# Shaping an antibody against a BolA family regulator

A lone tyrosine sits on a helix of the target, a BolA family transcriptional regulator from Pseudomonadota. The site runs along this largely nonpolar helical face into a polar loop carrying aspartate and histidine, and the binder is an antibody Fv. All structures and outcomes here are computed, not measured.

Target sequence: MTEQELINLLRASFPDAEISVSLDGSHVEITVVTPEFEGLRPVARQQRVYAPLAALIADGTLHAVNITAQTP

Starting design: VH: EVQLVQSGAEVKKPGSSVKVSCKASGGDFLLSGFSWVRQAPGQGLEWMGAIIIIVDYPNYAQKFQGRVTITADESTSTAYMELSSLRSEDTAVYYCARSAQVSPGMDYWGQGTLVTVSS VL: NFMLTQPHSVSESPGKTVTISCTRSSGSISSNYVQWYQQRPGSAPTTVIYENSKRFSGVPDRFSGSIDSSSNSASLTISGLKTEDEADYYCQSVDRSTASDIFGGGTKLTVL

Modelled complex:
Amino acid sequence: MTEQELINLLRASFPDAEISVSLDGSHVEITVVTPEFEGLRPVARQQRVYAPLAALIADGTLHAVNITAQTP
Amino acid sequence: EVQLVQSGAEVKKPGSSVKVSCKASGGDFLLSGFSWVRQAPGQGLEWMGAIIIIVDYPNYAQKFQGRVTITADESTSTAYMELSSLRSEDTAVYYCARSAQVSPGMDYWGQGTLVTVSS
Amino acid sequence: NFMLTQPHSVSESPGKTVTISCTRSSGSISSNYVQWYQQRPGSAPTTVIYENSKRFSGVPDRFSGSIDSSSNSASLTISGLKTEDEADYYCQSVDRSTASDIFGGGTKLTVL
């Protein structure tokens, strides 16, 4: 799994979001910035970003996921 | 410190079901994964399935697909494993184990729950 | 699913070094991280090594883990063996194709 492949996956789920991904060996860091998060509590934002990743986490492709979910 | 405390031992008849609980304290329950691993007497560890709590995403070993259901209750920080259509070969110690930040592997283990299936 | 094959048993004297192998049957050992668990008689497993070579909190530095792509295997090495190290040891990795955790068959370590 490359950073670009992960960005593409997230962009399919968040077509208009600002997305950045950093893979550092055993860790992945994800930032998603979108107005969609307005009115969502922090947990709901985390859940929304995790949702498209669930299968990749389950199969071990992604691990140690750290998510920053912000409004513009 | 994370602790996993499992429900007590059970004696079951063939054909019945068992539901084992695993209550977690410490750590971040929502950002955890929980696996269920069993060990028959004198045998090795056998993975049954897991759940990713934050997305309520269970997945099961193919051997147990259709007989096992893994769930969680966020309000009580408790994971559950239910195994149906029990047979004598299902006699084992059943362990829950946690992974932090939905990472691969298991960091903390419960004490185990003995399930005995006999007529 | 791939298999992880471990020796059934190993033994060695206190103070010596032992290595427990864990060989993956198909696909690369480096495709997914390898963990190692210790299980003393009558007890639940505890985590010793995660992510191939990282020691879990409280594990002595005489425990080390490694992988070797040429033999397609992982190894747990215990130096300065103590009688308290006598236990069953299991390796584990994920089969990505089935999203399943795969355990090795386990190795009984005897310290004589």

H: and L: mark the antibody's heavy and light chains, each numbered sequentially, and target residues have no prefix. Initially, CDR-H1 and CDR-H2 cover the helix from V43 through Y50 to A58, while CDR-H3 reaches I57 and H63. The light chain meets S26, D59, T61 and H63. Each variant is built on, and compared with, the current lead: the best design so far.

## H:F34→I, H:S103→N, H:G105→D

This variant scores above the starting design and becomes the current lead. None of the new side chains holds a steady target contact, so the benefit may be indirect. H:P104 gains A64, L:N32 hydrogen-bonds to the D59 backbone and L:E51 to H27, while H:V102 loosens from I57.

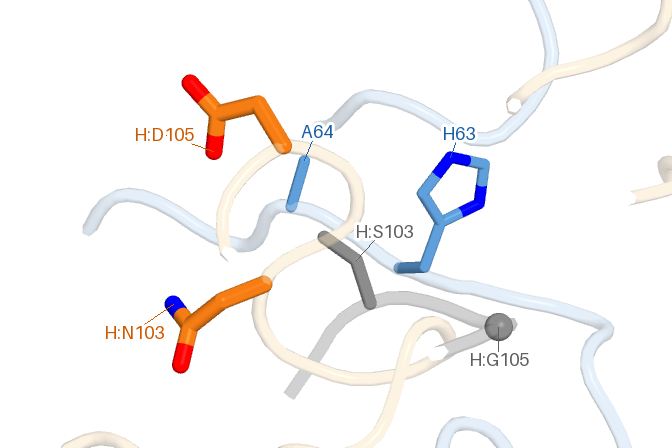
H:S103→N and H:G105→D near H63 and A64, with old side chains gray, new ones orange and target residues blue. In every panel, a dashed line is a polar contact in that particular model; the text follows the consensus of the predictions, so the two can differ.

## H:V102→Y, L:Y33→I, L:R96→K

The predicted effect is negative. The larger H:Y102 reaches V65 and N66, and both light-chain positions keep their contacts. However, H:L31 leaves Y50, and the hydrogen bonds from L:N32 to D59 and L:E51 to H63 disappear, which may outweigh the new packing.

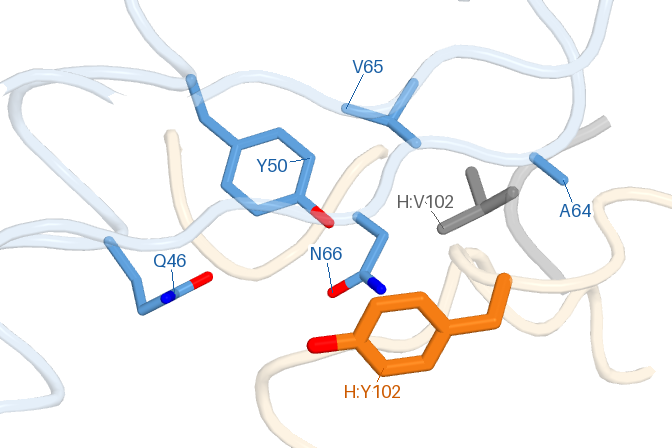
H:V102→Y near Y50, V65 and N66, with the old binder overlaid on the new pose.

## H:I54→Q, L:Y33→F, L:R96→K

This combination is predicted to bind far more weakly. H:Q54 still meets Q46, Q47 and Y50 and adds a backbone hydrogen bond, but puts a polar amide where hydrocarbon lay. L:F33 adds H27, while L:K96 only grazes D59 and T61. Losing the links from H:L31 to Y50 and L:E51 to H63 probably hurts too.

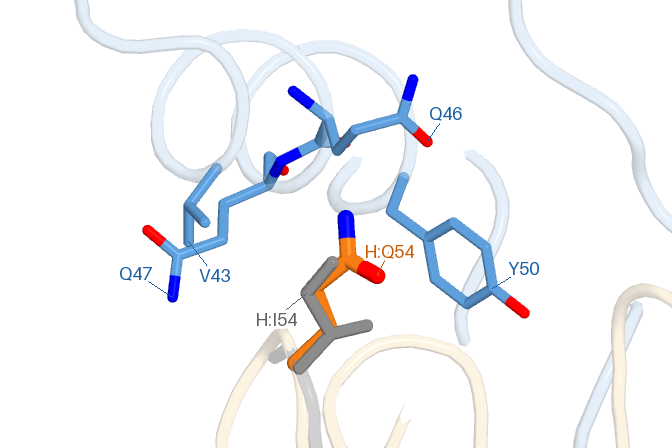
H:I54→Q among V43, Q46, Q47 and Y50.

## H:V55→M, H:Q101→Y, H:P104→Y

These substitutions come out far behind in the prediction. H:M55 keeps Y50 and trades A51 for A54, H:Y101 makes only glancing contact, and H:Y104 meets A58 instead of H63 and A64. H:L31 loses Y50 and H:Y57 loses A55, suggesting that the added bulk disturbs the fit along the helix.

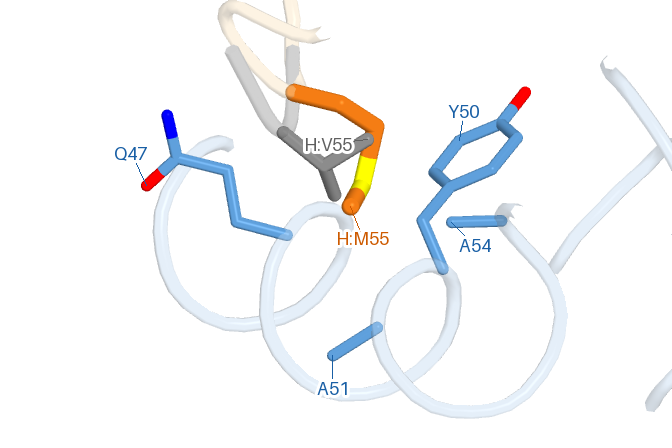
H:V55→M beside Y50, A51 and A54.

## H:N59→M, L:Y33→L, L:E51→T

The variant scores below the current lead. H:M59 gains packing against A58 and L:L33 retains H63, but the short, neutral L:T51 loses glutamate's hydrogen bonds to H27 and H63. That is a plausible cost, alongside lost packing at Y50, A55 and A64.

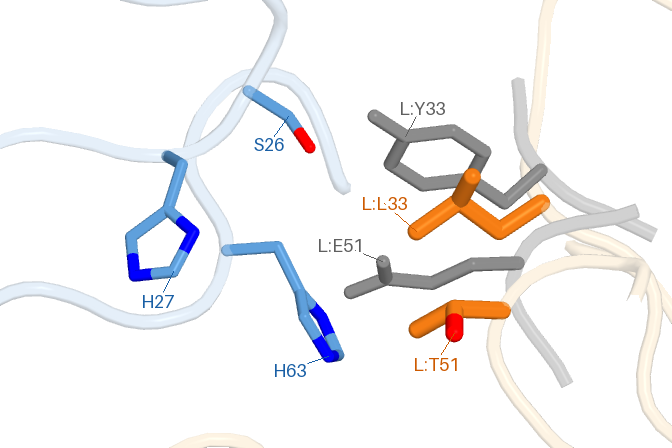
L:Y33→L and L:E51→T with S26, H27 and H63.

## H:L30→F, H:I52→R, H:V102→D

The predicted effect is strongly negative, and no reliable binding pose emerges. In the current lead, H:L30 touches V43 and H:I52 rests on A54, I57 and A58. Arginine's charge may suit that nonpolar patch poorly, though its effect is not isolated.

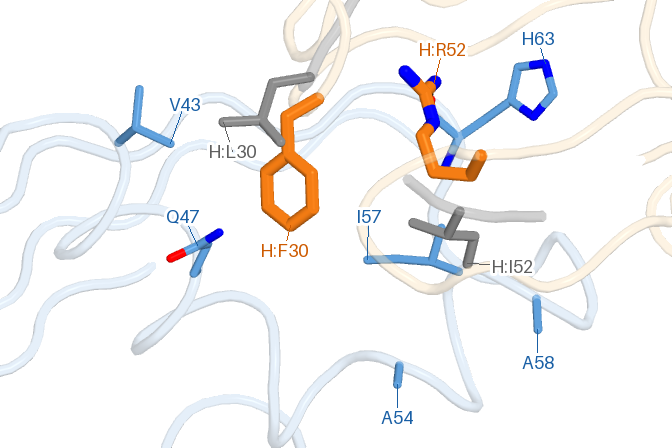
H:I52→R and H:L30→F with V43, A54, I57 and A58.

## H:P104→R, L:V94→W, L:R96→S

This set is predicted to destabilize the complex. The antibody shifts, with H:R104 and L:W94 hydrogen-bonding to the backbones of I57 and G60, respectively. The small L:S96 gives up arginine's D59 packing and T61 hydrogen bond, and the helix contacts rearrange. The new bonds apparently do not compensate.

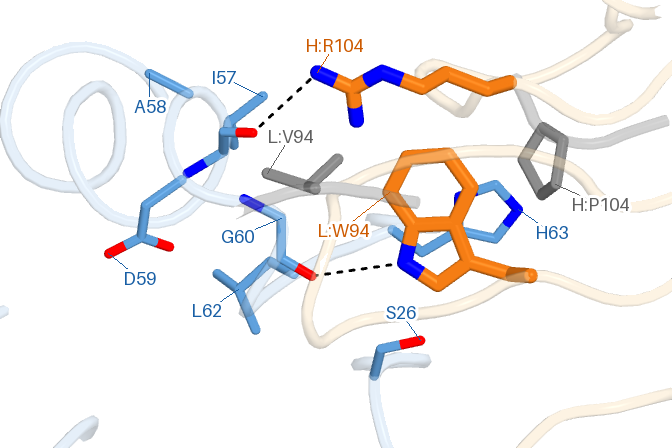
H:P104→R and L:V94→W around I57, D59, G60 and H63.

## H:P104→F, L:Y33→N, L:A99→K

The result scores far below the current lead. H:F104 moves to A58, L:N33 exchanges H63 packing for a hydrogen bond to S26, and L:K99 keeps D59 but loses A58. CDR-H3 gains contacts with Y50, I57 and H63, yet losing the L:Y33 ring and the bond from L:N32 to D59 may matter more.

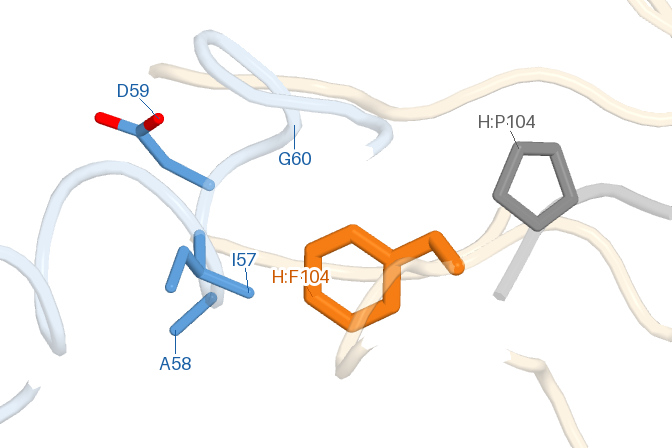
H:P104→F near I57, A58 and D59, with the old binder overlaid on the new pose.

## H:I52→W, L:Y33→H, L:A99→I

Predicted binding is much weaker, and the antibody's placement is uncertain. H:I52 and L:A99 both lie against A58 in the current lead, so enlarging them could cause crowding, while histidine changes the ring that meets H63.

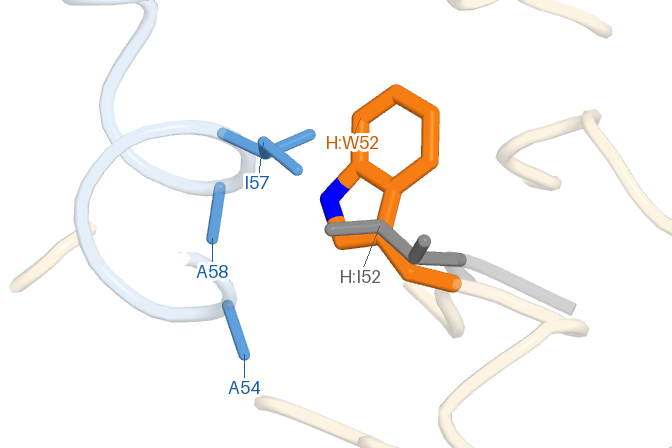
H:I52→W beside A54, I57 and A58.

## H:L31→M, H:I54→H, L:V94→I

This variant falls far behind in the prediction, with no dependable pose to interpret. The original heavy-chain residues both touch Y50, and L:V94 touches D59. A polar histidine ring may fit poorly where H:I54 lies against Q46, Q47 and Y50.

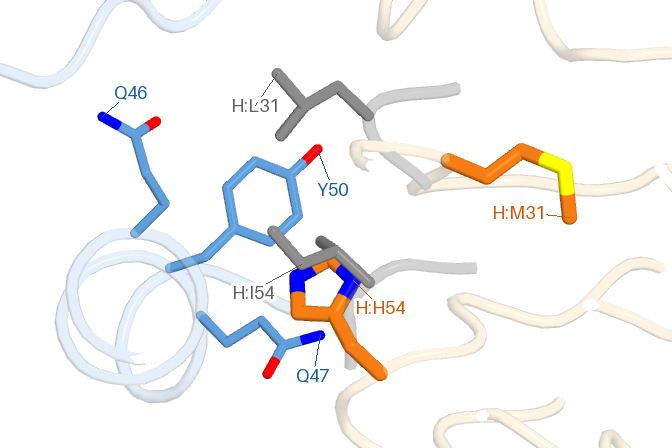
H:I54→H and H:L31→M with Q46, Q47 and Y50.

## H:L31→M, H:I52→L, H:P104→Y

This variant is predicted to bind more tightly, and all three substitutions carry forward. H:M31 keeps Y50, H:L52 narrows its contacts to I57, and H:Y104 takes up A58 as H:Y57 releases it. H:V102 now meets Y50, while H:N103 and H:D105 hydrogen-bond to H63, the former through the target's backbone. H:M31 and H:Y104 each appear in an earlier losing variant, so their value may depend on their neighbors.

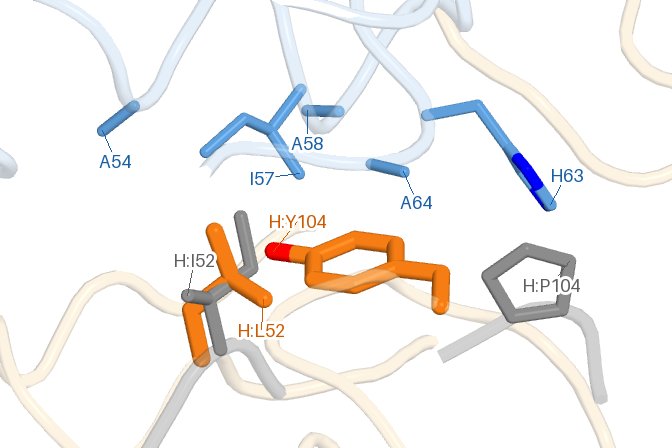
H:I52→L and H:P104→Y with I57, A58, H63 and A64.

## H:M31→L, H:N103→G, H:D105→G

These substitutions are predicted to destabilize the complex greatly. H:L31 still touches Y50, but both CDR-H3 hydrogen bonds to H63 vanish. The pose shifts, separating H:V102 from Y50 and H:Y104 from A58, and breaking the bond from L:N32 to D59. Two glycines may also leave the loop too flexible.

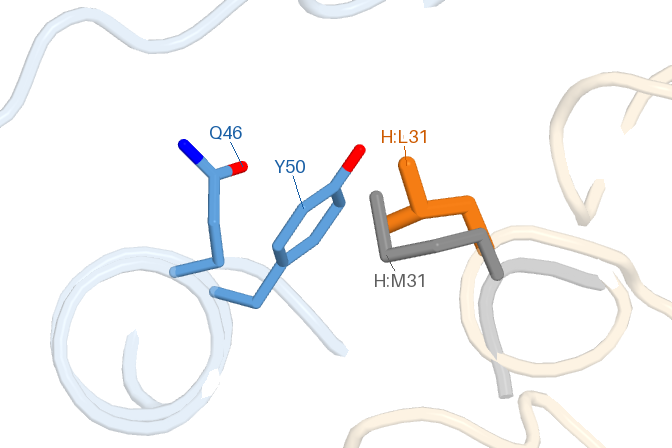
H:M31→L next to Q46 and Y50.

## H:I54→V, L:N32→T, L:A99→L

The combination scores far below the current lead. The shorter H:V54 loses Q46, and H:M31 moves there from Y50. L:T32 loses the hydrogen bond to the D59 backbone, and L:L99 loses A58. New contacts with H63 and S26 seem insufficient to offset these losses.

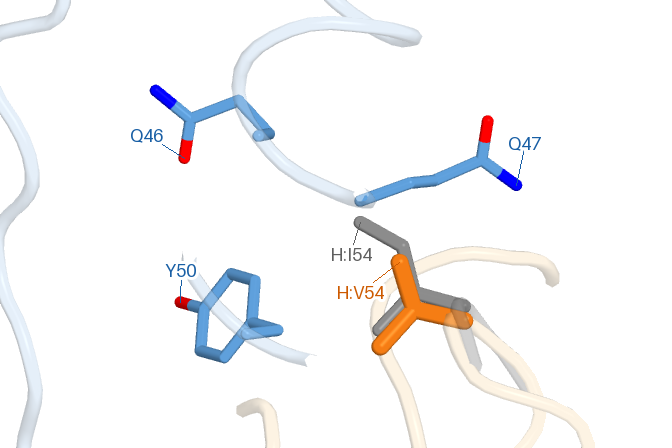
H:I54→V beside Q46, Q47 and Y50.

## H:D105→S, L:Y33→D, L:R96→E

The predicted effect is sharply negative, and the complex cannot be modelled with confidence. Two partners of H63 are replaced, and the charge beside D59 turns from positive to negative. Repulsion between carboxylates is one possible cause.

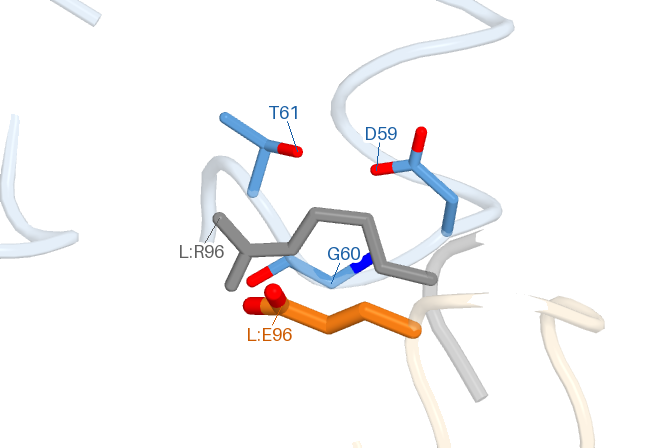
L:R96→E near D59, G60 and T61.

## L:E51→D, L:R96→L, L:A99→M

This variant is predicted to bind far more weakly and yields no trustworthy pose. Aspartate may be too short to bridge H27 and H63 as glutamate does. Leucine removes a positive charge near D59, and methionine may crowd A58.

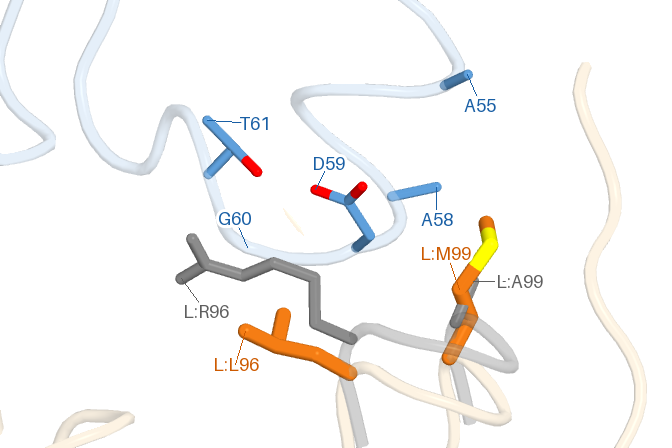
L:R96→L and L:A99→M around A58, D59 and T61.

## L:F56→P, L:V94→I, L:D101→Q

This set comes out ahead in the prediction and is kept. L:I94 touches D59 as valine does, and the other two positions make no lasting target contact before or after. The contacts do not explain the gain.

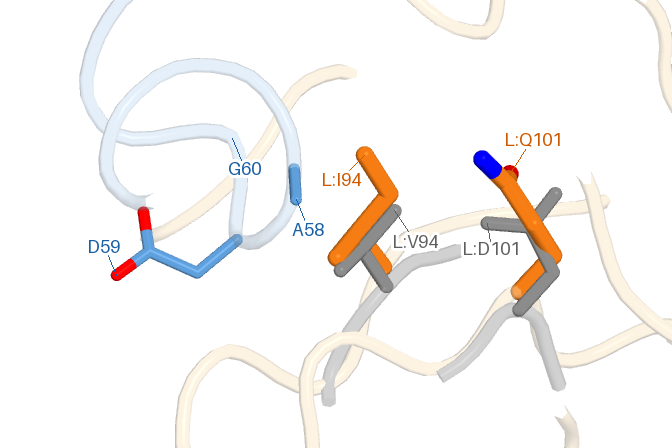
L:V94→I and L:D101→Q with A58, D59 and G60.

## The resulting design

The last variant is the best overall, predicted to bind far more tightly than the start. It carries H:L31→M, H:F34→I, H:I52→L, H:S103→N, H:P104→Y, H:G105→D, L:F56→P, L:V94→I and L:D101→Q.

Final design: VH: EVQLVQSGAEVKKPGSSVKVSCKASGGDFLMSGISWVRQAPGQGLEWMGAILIIVDYPNYAQKFQGRVTITADESTSTAYMELSSLRSEDTAVYYCARSAQVNYDMDYWGQGTLVTVSS VL: NFMLTQPHSVSESPGKTVTISCTRSSGSISSNYVQWYQQRPGSAPTTVIYENSKRPSGVPDRFSGSIDSSSNSASLTISGLKTEDEADYYCQSIDRSTASQIFGGGTKLTVL

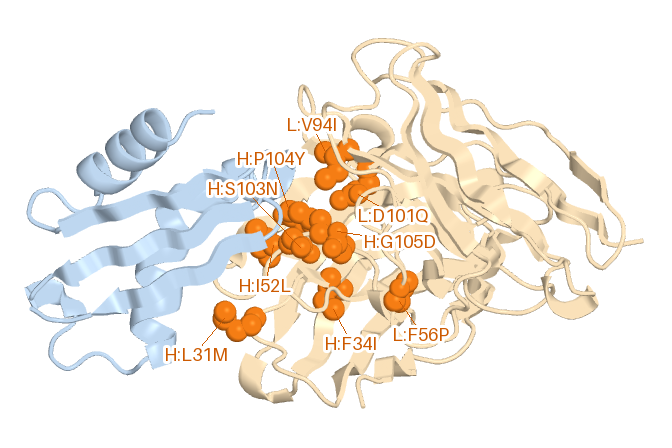
The final complex, with the target pale blue, the binder pale orange and side chains that differ from the start as orange spheres.

## What this target wants

Because the substitutions come in groups, preferences at single positions are inferences. Along the helix, the predictions favor moderately sized nonpolar side chains: H:L30 at V43, H:L52 at I57, and H:M31, H:I54, H:V55 and H:V102 around Y50. The rings of H:Y57 and H:Y104 cover A54, A55 and A58.

At the polar end, they favor hydrogen-bond partners for H63 in H:N103, H:D105 and L:E51, the last also reaching H27, with aromatic L:Y33 alongside. Around D59, they favor the amide of L:N32, positive L:R96, aliphatic L:I94 and small L:A99.

The predictions argue against charge or great bulk at H:52, polar side chains at H:54, and paired glycines at H:103 and H:105. Every variant replacing H:I54, L:Y33, L:E51, L:R96 or L:A99 scores below its parent. They generally favor preserving the contacts with Y50, D59 and H63 together over trading them for new ones.